Side-chain chemistry of a minibinder for a CPA2 antiporter regulatory subunit

A binder at this site has to cover nonpolar side chains spread over strands, a helix and loops, while accommodating the polar groups between them. The target is the regulatory subunit of a CPA2-family potassium/proton antiporter from Halobacteria, and the binder is a helical protein of 82 residues.

Target sequence: MRVFETQVPGVGRRYTLRFPAGGEFVVLLRNDGGRKTYWRENQSVDGDALFEVSESESRKIAEIFDGTYFAPVEDGLREALHDARVRWVEVDDDSPLANRTIRETGIRSRTGVSILAIQRGERTLSTPSPDAEIRPGDVVVVVGTDEAYREFDSYLSGDGHASPT

Starting binder: SPYKNMTPEQIFALAEELLELRLHFLRTGDKKILRAIKRKYAILNIALDGRSMSEFTPKQRILFKIAKAFIGQLVEEHAGEN

A model of the two together, with the target as the first chain:
Amino acid sequence: MRVFETQVPGVGRRYTLRFPAGGEFVVLLRNDGGRKTYWRENQSVDGDALFEVSESESRKIAEIFDGTYFAPVEDGLREALHDARVRWVEVDDDSPLANRTIRETGIRSRTGVSILAIQRGERTLSTPSPDAEIRPGDVVVVVGTDEAYREFDSYLSGDGHASPT
Amino acid sequence: SPYKNMTPEQIFALAEELLELRLHFLRTGDKKILRAIKRKYAILNIALDGRSMSEFTPKQRILFKIAKAFIGQLVEEHAGEN
Repeated sequence: MRVFETQVPGVGRRYTLRFPAGGEFVVLLRNDGGRKTYWRENQSVDGDALFEVSESESRKIAEIFDGTYFAPVEDGLREALHDARVRWVEVDDDSPLANRTIRETGIRSRTGVSILAIQRGERTLSTPSPDAEIRPGDVVVVVGTDEAYREFDSYLSGDGHASPT
Repeated sequence: SPYKNMTPEQIFALAEELLELRLHFLRTGDKKILRAIKRKYAILNIALDGRSMSEFTPKQRILFKIAKAFIGQLVEEHAGEN
């Protein structure tokens, strides 16, 4: 397959895909992100209009062609994940996390929140061991469900019966 | 590749999604989730390929490092499971 590119001043770019078996697929990539597509037998004939798509629609088509389209699984995964989030938690001097190892905090077992990293100044401690110490001024990167974060927020507050938030 | 034109914010959201997917995979063992992780991790690598880290905020760079560490290890551990 050969690909030819032509600038179309004020409109965009035109791509012509010539297939060895015959025929040409033509895409007018407009500057506004829209795509117009045509089919023709050869360069001696005007192309037949096939379809026109937006930029977002063309991204879905591209994902289908390269096997990365995931709408049925992504929709199901999005539903399963709607309550899971990554958070960035600053550790204050009076934090229950301060000056304790990850193991000593018991965060995973008490709340269901997982610690992914500790950011200390310019350094990032990715995949910290349970023996890694958490210090005042750290930012702890975590992941958990909404339920886990309710327990986590109670743990951080130290009263176990936090007001509604 | 259209993935090379992703914005820093889109790449950041993809990295967050990968870490959230990992949480659910570790809880369930669902192979559909593992397949999604492998595909989205490939997209993350394409999106970051050839880009300077100076394009990204410190927070974005940290999350990309975390995602590569955790998701890279997961994908490596499950190489050949399709």

All structures and effects here come from comparing computed models, and none is measured. Each trial edits the baseline, meaning the best design so far.

Trial 1 makes L23Y in binder helix 1, where the leucine rests on target Val143 and Gly144. What L23Y does to predicted binding is strengthen it greatly, and it enters the baseline. Tyrosine keeps both contacts and hydrogen bonds to the backbone of target Gly112, probably gaining from a ring that packs while carrying a hydroxyl out to the loop. The binder also shifts, so other contacts may contribute.

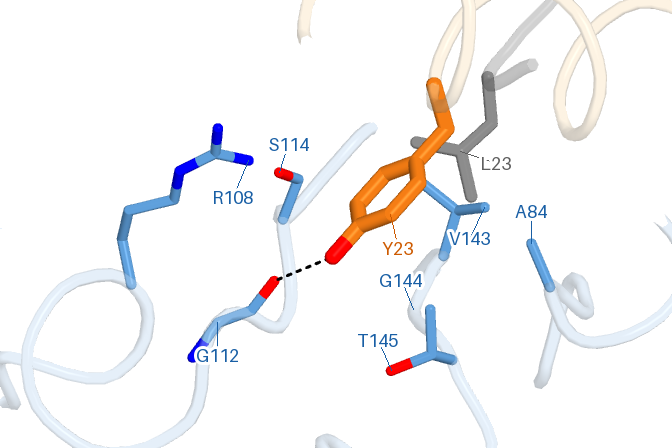
L23Y near target Gly112, Val143 and Gly144, with the old side chain gray, the new one orange and target residues blue. Here and below, any dashes link polar atoms that lie close in one sampled model; the text follows the consensus of the predictions, so the two can differ.

Trial 2 makes E20L in helix 1, replacing a glutamate that touches target Ala84 and Arg85 and hydrogen bonds to the Val86 backbone. It seems that E20L is inconsequential for predicted binding, so the baseline stands. Leucine lies against target Leu81, Ala84 and Arg85, and the added nonpolar contact may offset the lost hydrogen bond.

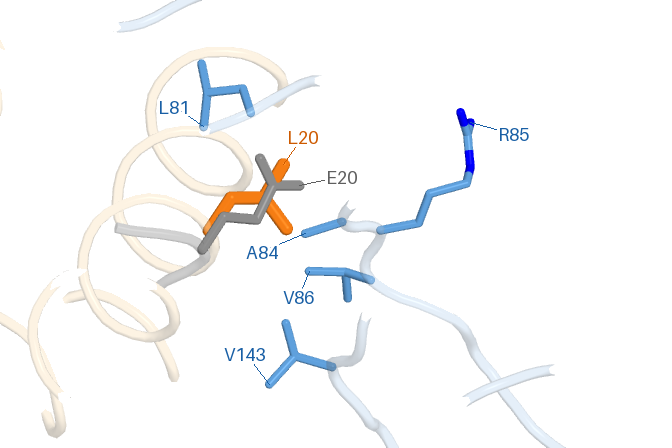
E20L near target Leu81, Ala84, Arg85 and Val86.

Trial 3 makes F70H in binder helix 3, where the phenylalanine meets target Leu116 and Thr127. Bearing F70H, the binder is predicted to bind far more strongly, and the edit is kept. Histidine retains those neighbors and hydrogen bonds to the backbone of target Leu116 and Ser126. Its ring nitrogens likely satisfy polar groups that a phenyl ring can only cover.

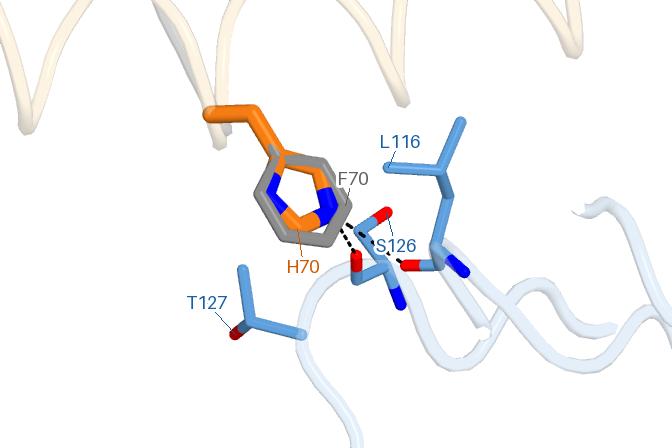
F70H overlaid near target Leu116, Ser126 and Thr127.

Trial 4 makes E17D/R39I. Binder Glu17, in helix 1, forms a salt bridge with target Arg78, while binder Arg39, in helix 2, grazes target Phe70. For predicted binding, the pair is detrimental and is dropped. Neither new residue holds a steady contact, and the binder moves. Aspartate may be too short for the bridge, but the two effects cannot be separated.

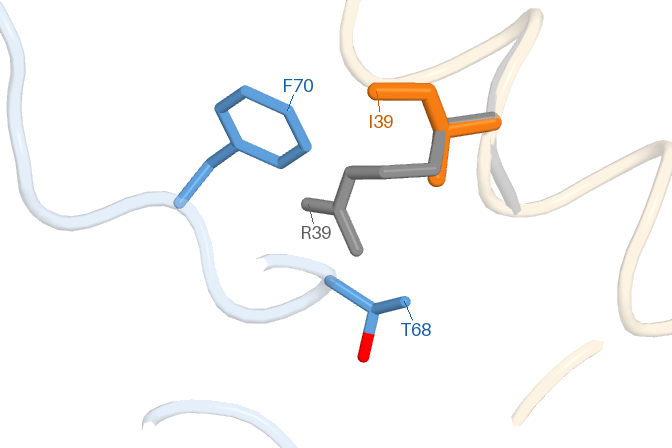
R39I overlaid near target Thr68 and Phe70.

Trial 5 makes K40Q at a helix 2 lysine that only brushes target Phe70. When K40Q is introduced, the modelled complex is about as tight as before, and lysine stays. Glutamine skims target Phe70, Pro72 and Val73, probably too lightly to matter.

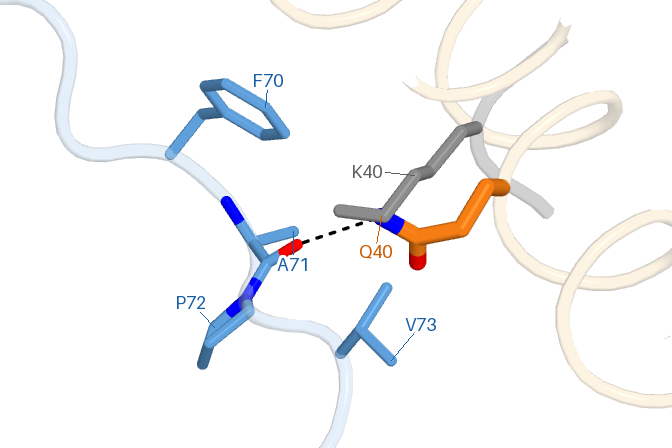
K40Q near target Phe70, Pro72 and Val73.

Trial 6 makes I62Y/I66H in helix 3. Binder Ile62 sits against target Trp88 and Gln119, and binder Ile66 against target Ala117, Thr124 and Val141. What the pair does to predicted binding is weaken it severely, so both isoleucines remain. The variant cannot be placed reliably on the target. Larger, more polar rings may fit this largely nonpolar patch poorly, though either edit could be responsible.

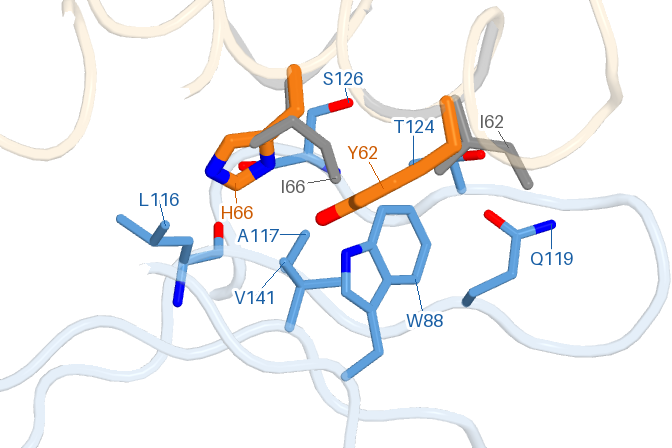
I62Y/I66H laid onto the baseline pose near target Trp88, Ala117, Gln119 and Val141.

Trial 7 makes K59Y in helix 3, where the lysine lies along target Trp88. It seems that K59Y, placed in the baseline, is strongly unfavorable to predicted binding, and it is set aside. Tyrosine still touches Trp88 and even adds a hydrogen bond to it, so the contacts do not explain the loss.

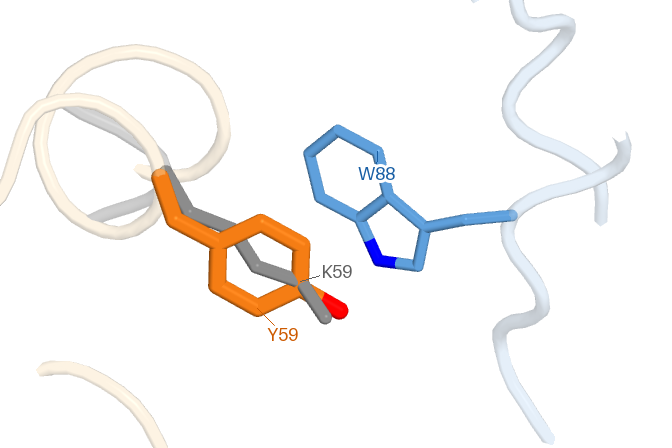
K59Y overlaid beside target Trp88.

Trial 8 makes E20D. In the current baseline, binder Glu20 forms a salt bridge with target Arg78 and touches Ala84 and Arg85. Bearing E20D, the binder is expected to bind less strongly, and the edit is not kept. Of those partners, aspartate reaches only Ala84. Since the bridge also disappears in trial 5 at no apparent cost, reduced packing by the shorter side chain is the likelier cause.

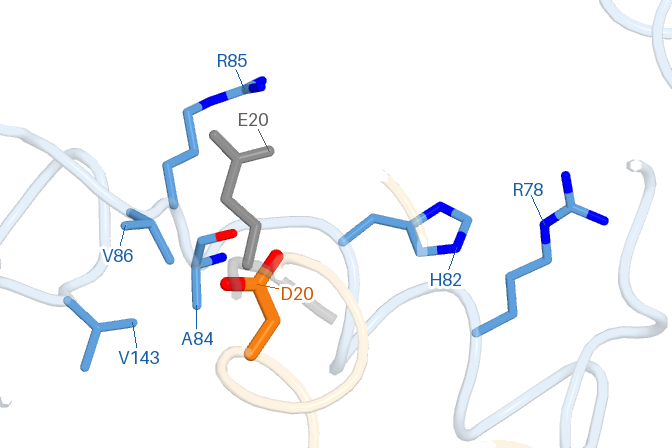
E20D near target Arg78, Ala84 and Arg85.

Trial 9 makes L19W/K65S. Binder Leu19, in helix 1, nestles against target Val86 and Leu116, and binder Lys65, in helix 3, touches target Thr124. For predicted binding, the combination is highly detrimental and is discarded. No dependable arrangement of the complex emerges. Tryptophan may overfill the leucine's space, but the serine could also contribute.

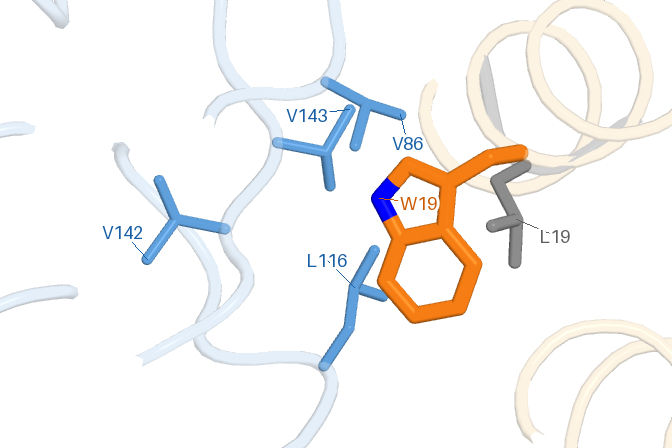
L19W laid onto the baseline pose near target Val86 and Leu116.

Trial 10 makes Y23G/R39I. Binder Tyr23 hydrogen bonds to target Gly112 and covers Ser114, Val143 and Gly144, whereas binder Arg39 just reaches target Phe70. When both edits are introduced, the modelled complex is much weaker, and the baseline holds. Neither replacement keeps a steady contact, and the binder shifts. Losing the ring plausibly matters, given trial 1, although R39I is never tested alone.

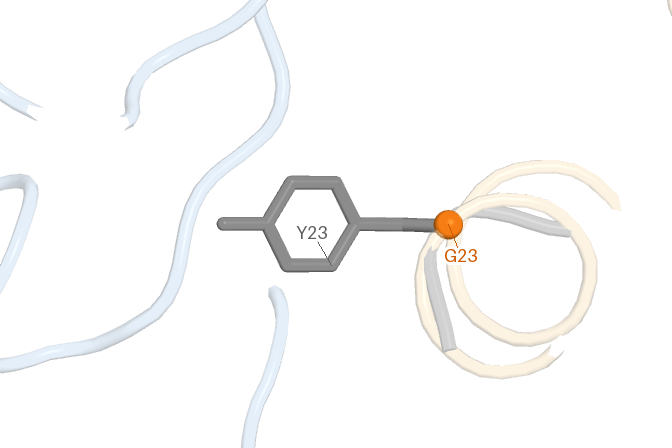
Y23G in overlay, with no target residue close enough to draw.

Trial 11 makes K32Q at a helix 2 lysine with no lasting target contact. What K32Q does to predicted binding is leave it essentially as is, and it is not carried forward. Glutamine also finds no partner, which suggests that the position lies outside the interface.

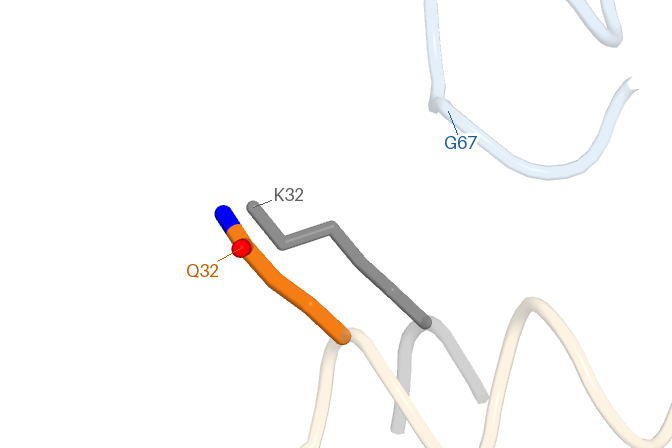
K32Q with target Gly67.

Trial 12 makes H24V in helix 1, where the histidine leans on target His82 and Ala84. It seems that H24V matters little to predicted binding, and histidine stays. Valine touches target Leu81 instead, perhaps trading one modest contact for another.

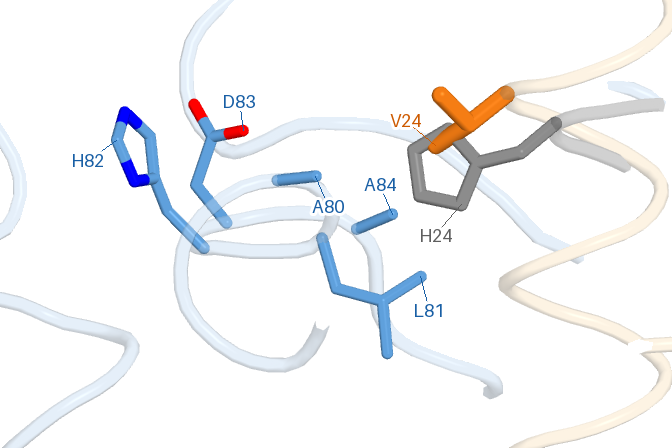
H24V near target Leu81, His82 and Ala84.

Trial 13 makes L19K, changing the binder leucine that contacts target Val86 and Leu116. Bearing L19K, the binder is predicted to bind far less strongly, so leucine is retained. The variant's position on the target is uncertain. A likely reason is the cost of burying a charge between nonpolar side chains.

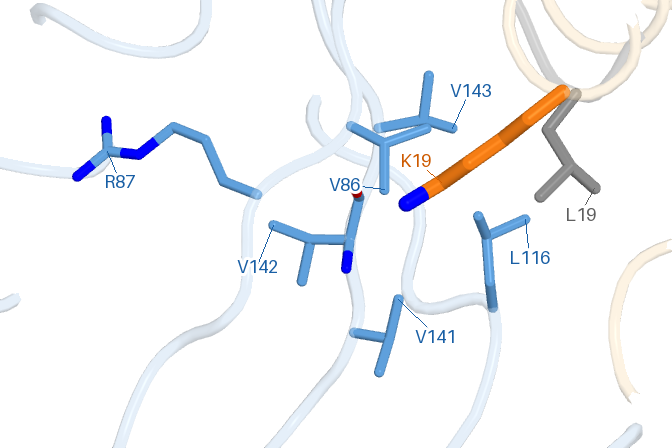
L19K laid onto the baseline pose near target Val86, Leu116 and Val143.

Trial 14 makes R35I at a helix 2 arginine that does not steadily engage the target. For predicted binding, R35I is roughly neutral, and the baseline is unchanged. Isoleucine is no more engaged, which probably explains why removing the charge has so little effect.

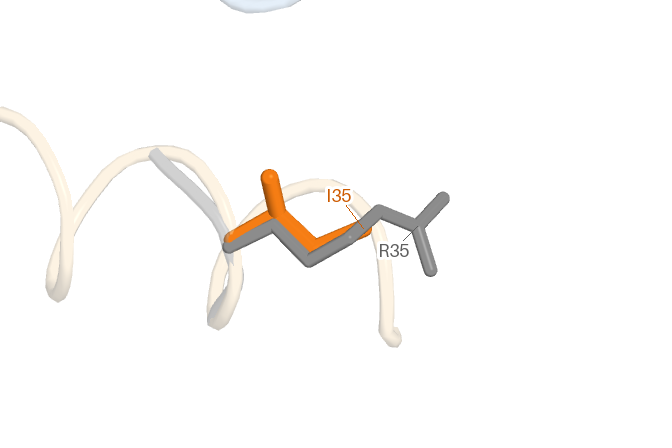
R35I in overlay, with no target residue close enough to draw.

Trial 15 makes E20I/K40R. Binder Glu20 pairs with target Arg78 and touches Ala84 and Arg85, while binder Lys40 brushes target Phe70. When the pair is introduced, the modelled complex is tighter, and both edits are kept. Ile20 gives up the salt bridge and lies against target Leu81, Ala84 and Arg85, and Arg40 lightly meets target Pro72, Val73, Glu74, Leu77 and Leu81. Binder Glu17 and Leu21 also settle on target Leu81, and binder His24 hydrogen bonds to the target's Ala80 backbone. Better coverage of this target helix may explain the gain, but neither edit can be credited alone.

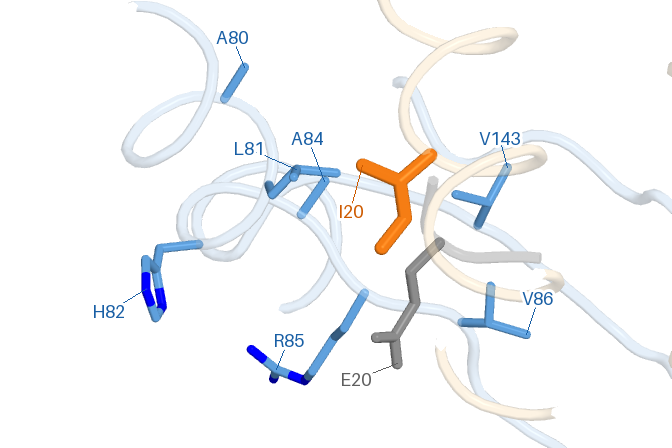
E20I near target Leu81, Ala84 and Arg85.

The best design overall carries E20I/L23Y/K40R/F70H. Its interface is modelled with confidence, and it is predicted to bind far better than the start.

Final binder: SPYKNMTPEQIFALAEELLILRYHFLRTGDKKILRAIKRRYAILNIALDGRSMSEFTPKQRILFKIAKAHIGQLVEEHAGEN

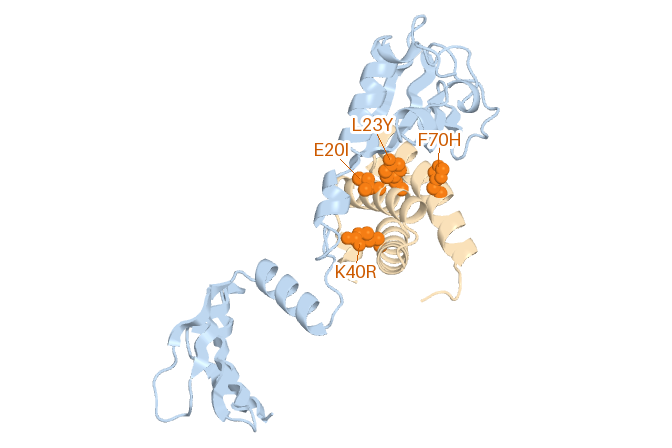
The final complex, with the target pale blue, the binder pale orange and side chains that differ from the start as orange spheres.

For this target, the predictions most clearly favor rings that both pack and hydrogen bond to its backbone: binder Tyr23 at target Gly112, and binder His70 at target Leu116 and Ser126. They also favor keeping aliphatic side chains over the strands, with binder Leu19 on target Leu116, binder Ile62 and Leu63 on target Trp88, and binder Ile66 on target Ala117 and Val141. Binder position 20 appears to need enough bulk to reach target Ala84 and Arg85, and does best as isoleucine together with Arg40. Binder positions 24, 32 and 35 tolerate the edits tried. The predictions disfavor lysine at binder position 19, aspartate at 20 and tyrosine at 59, along with the pairs E17D/R39I, Y23G/R39I, L19W/K65S and I62Y/I66H.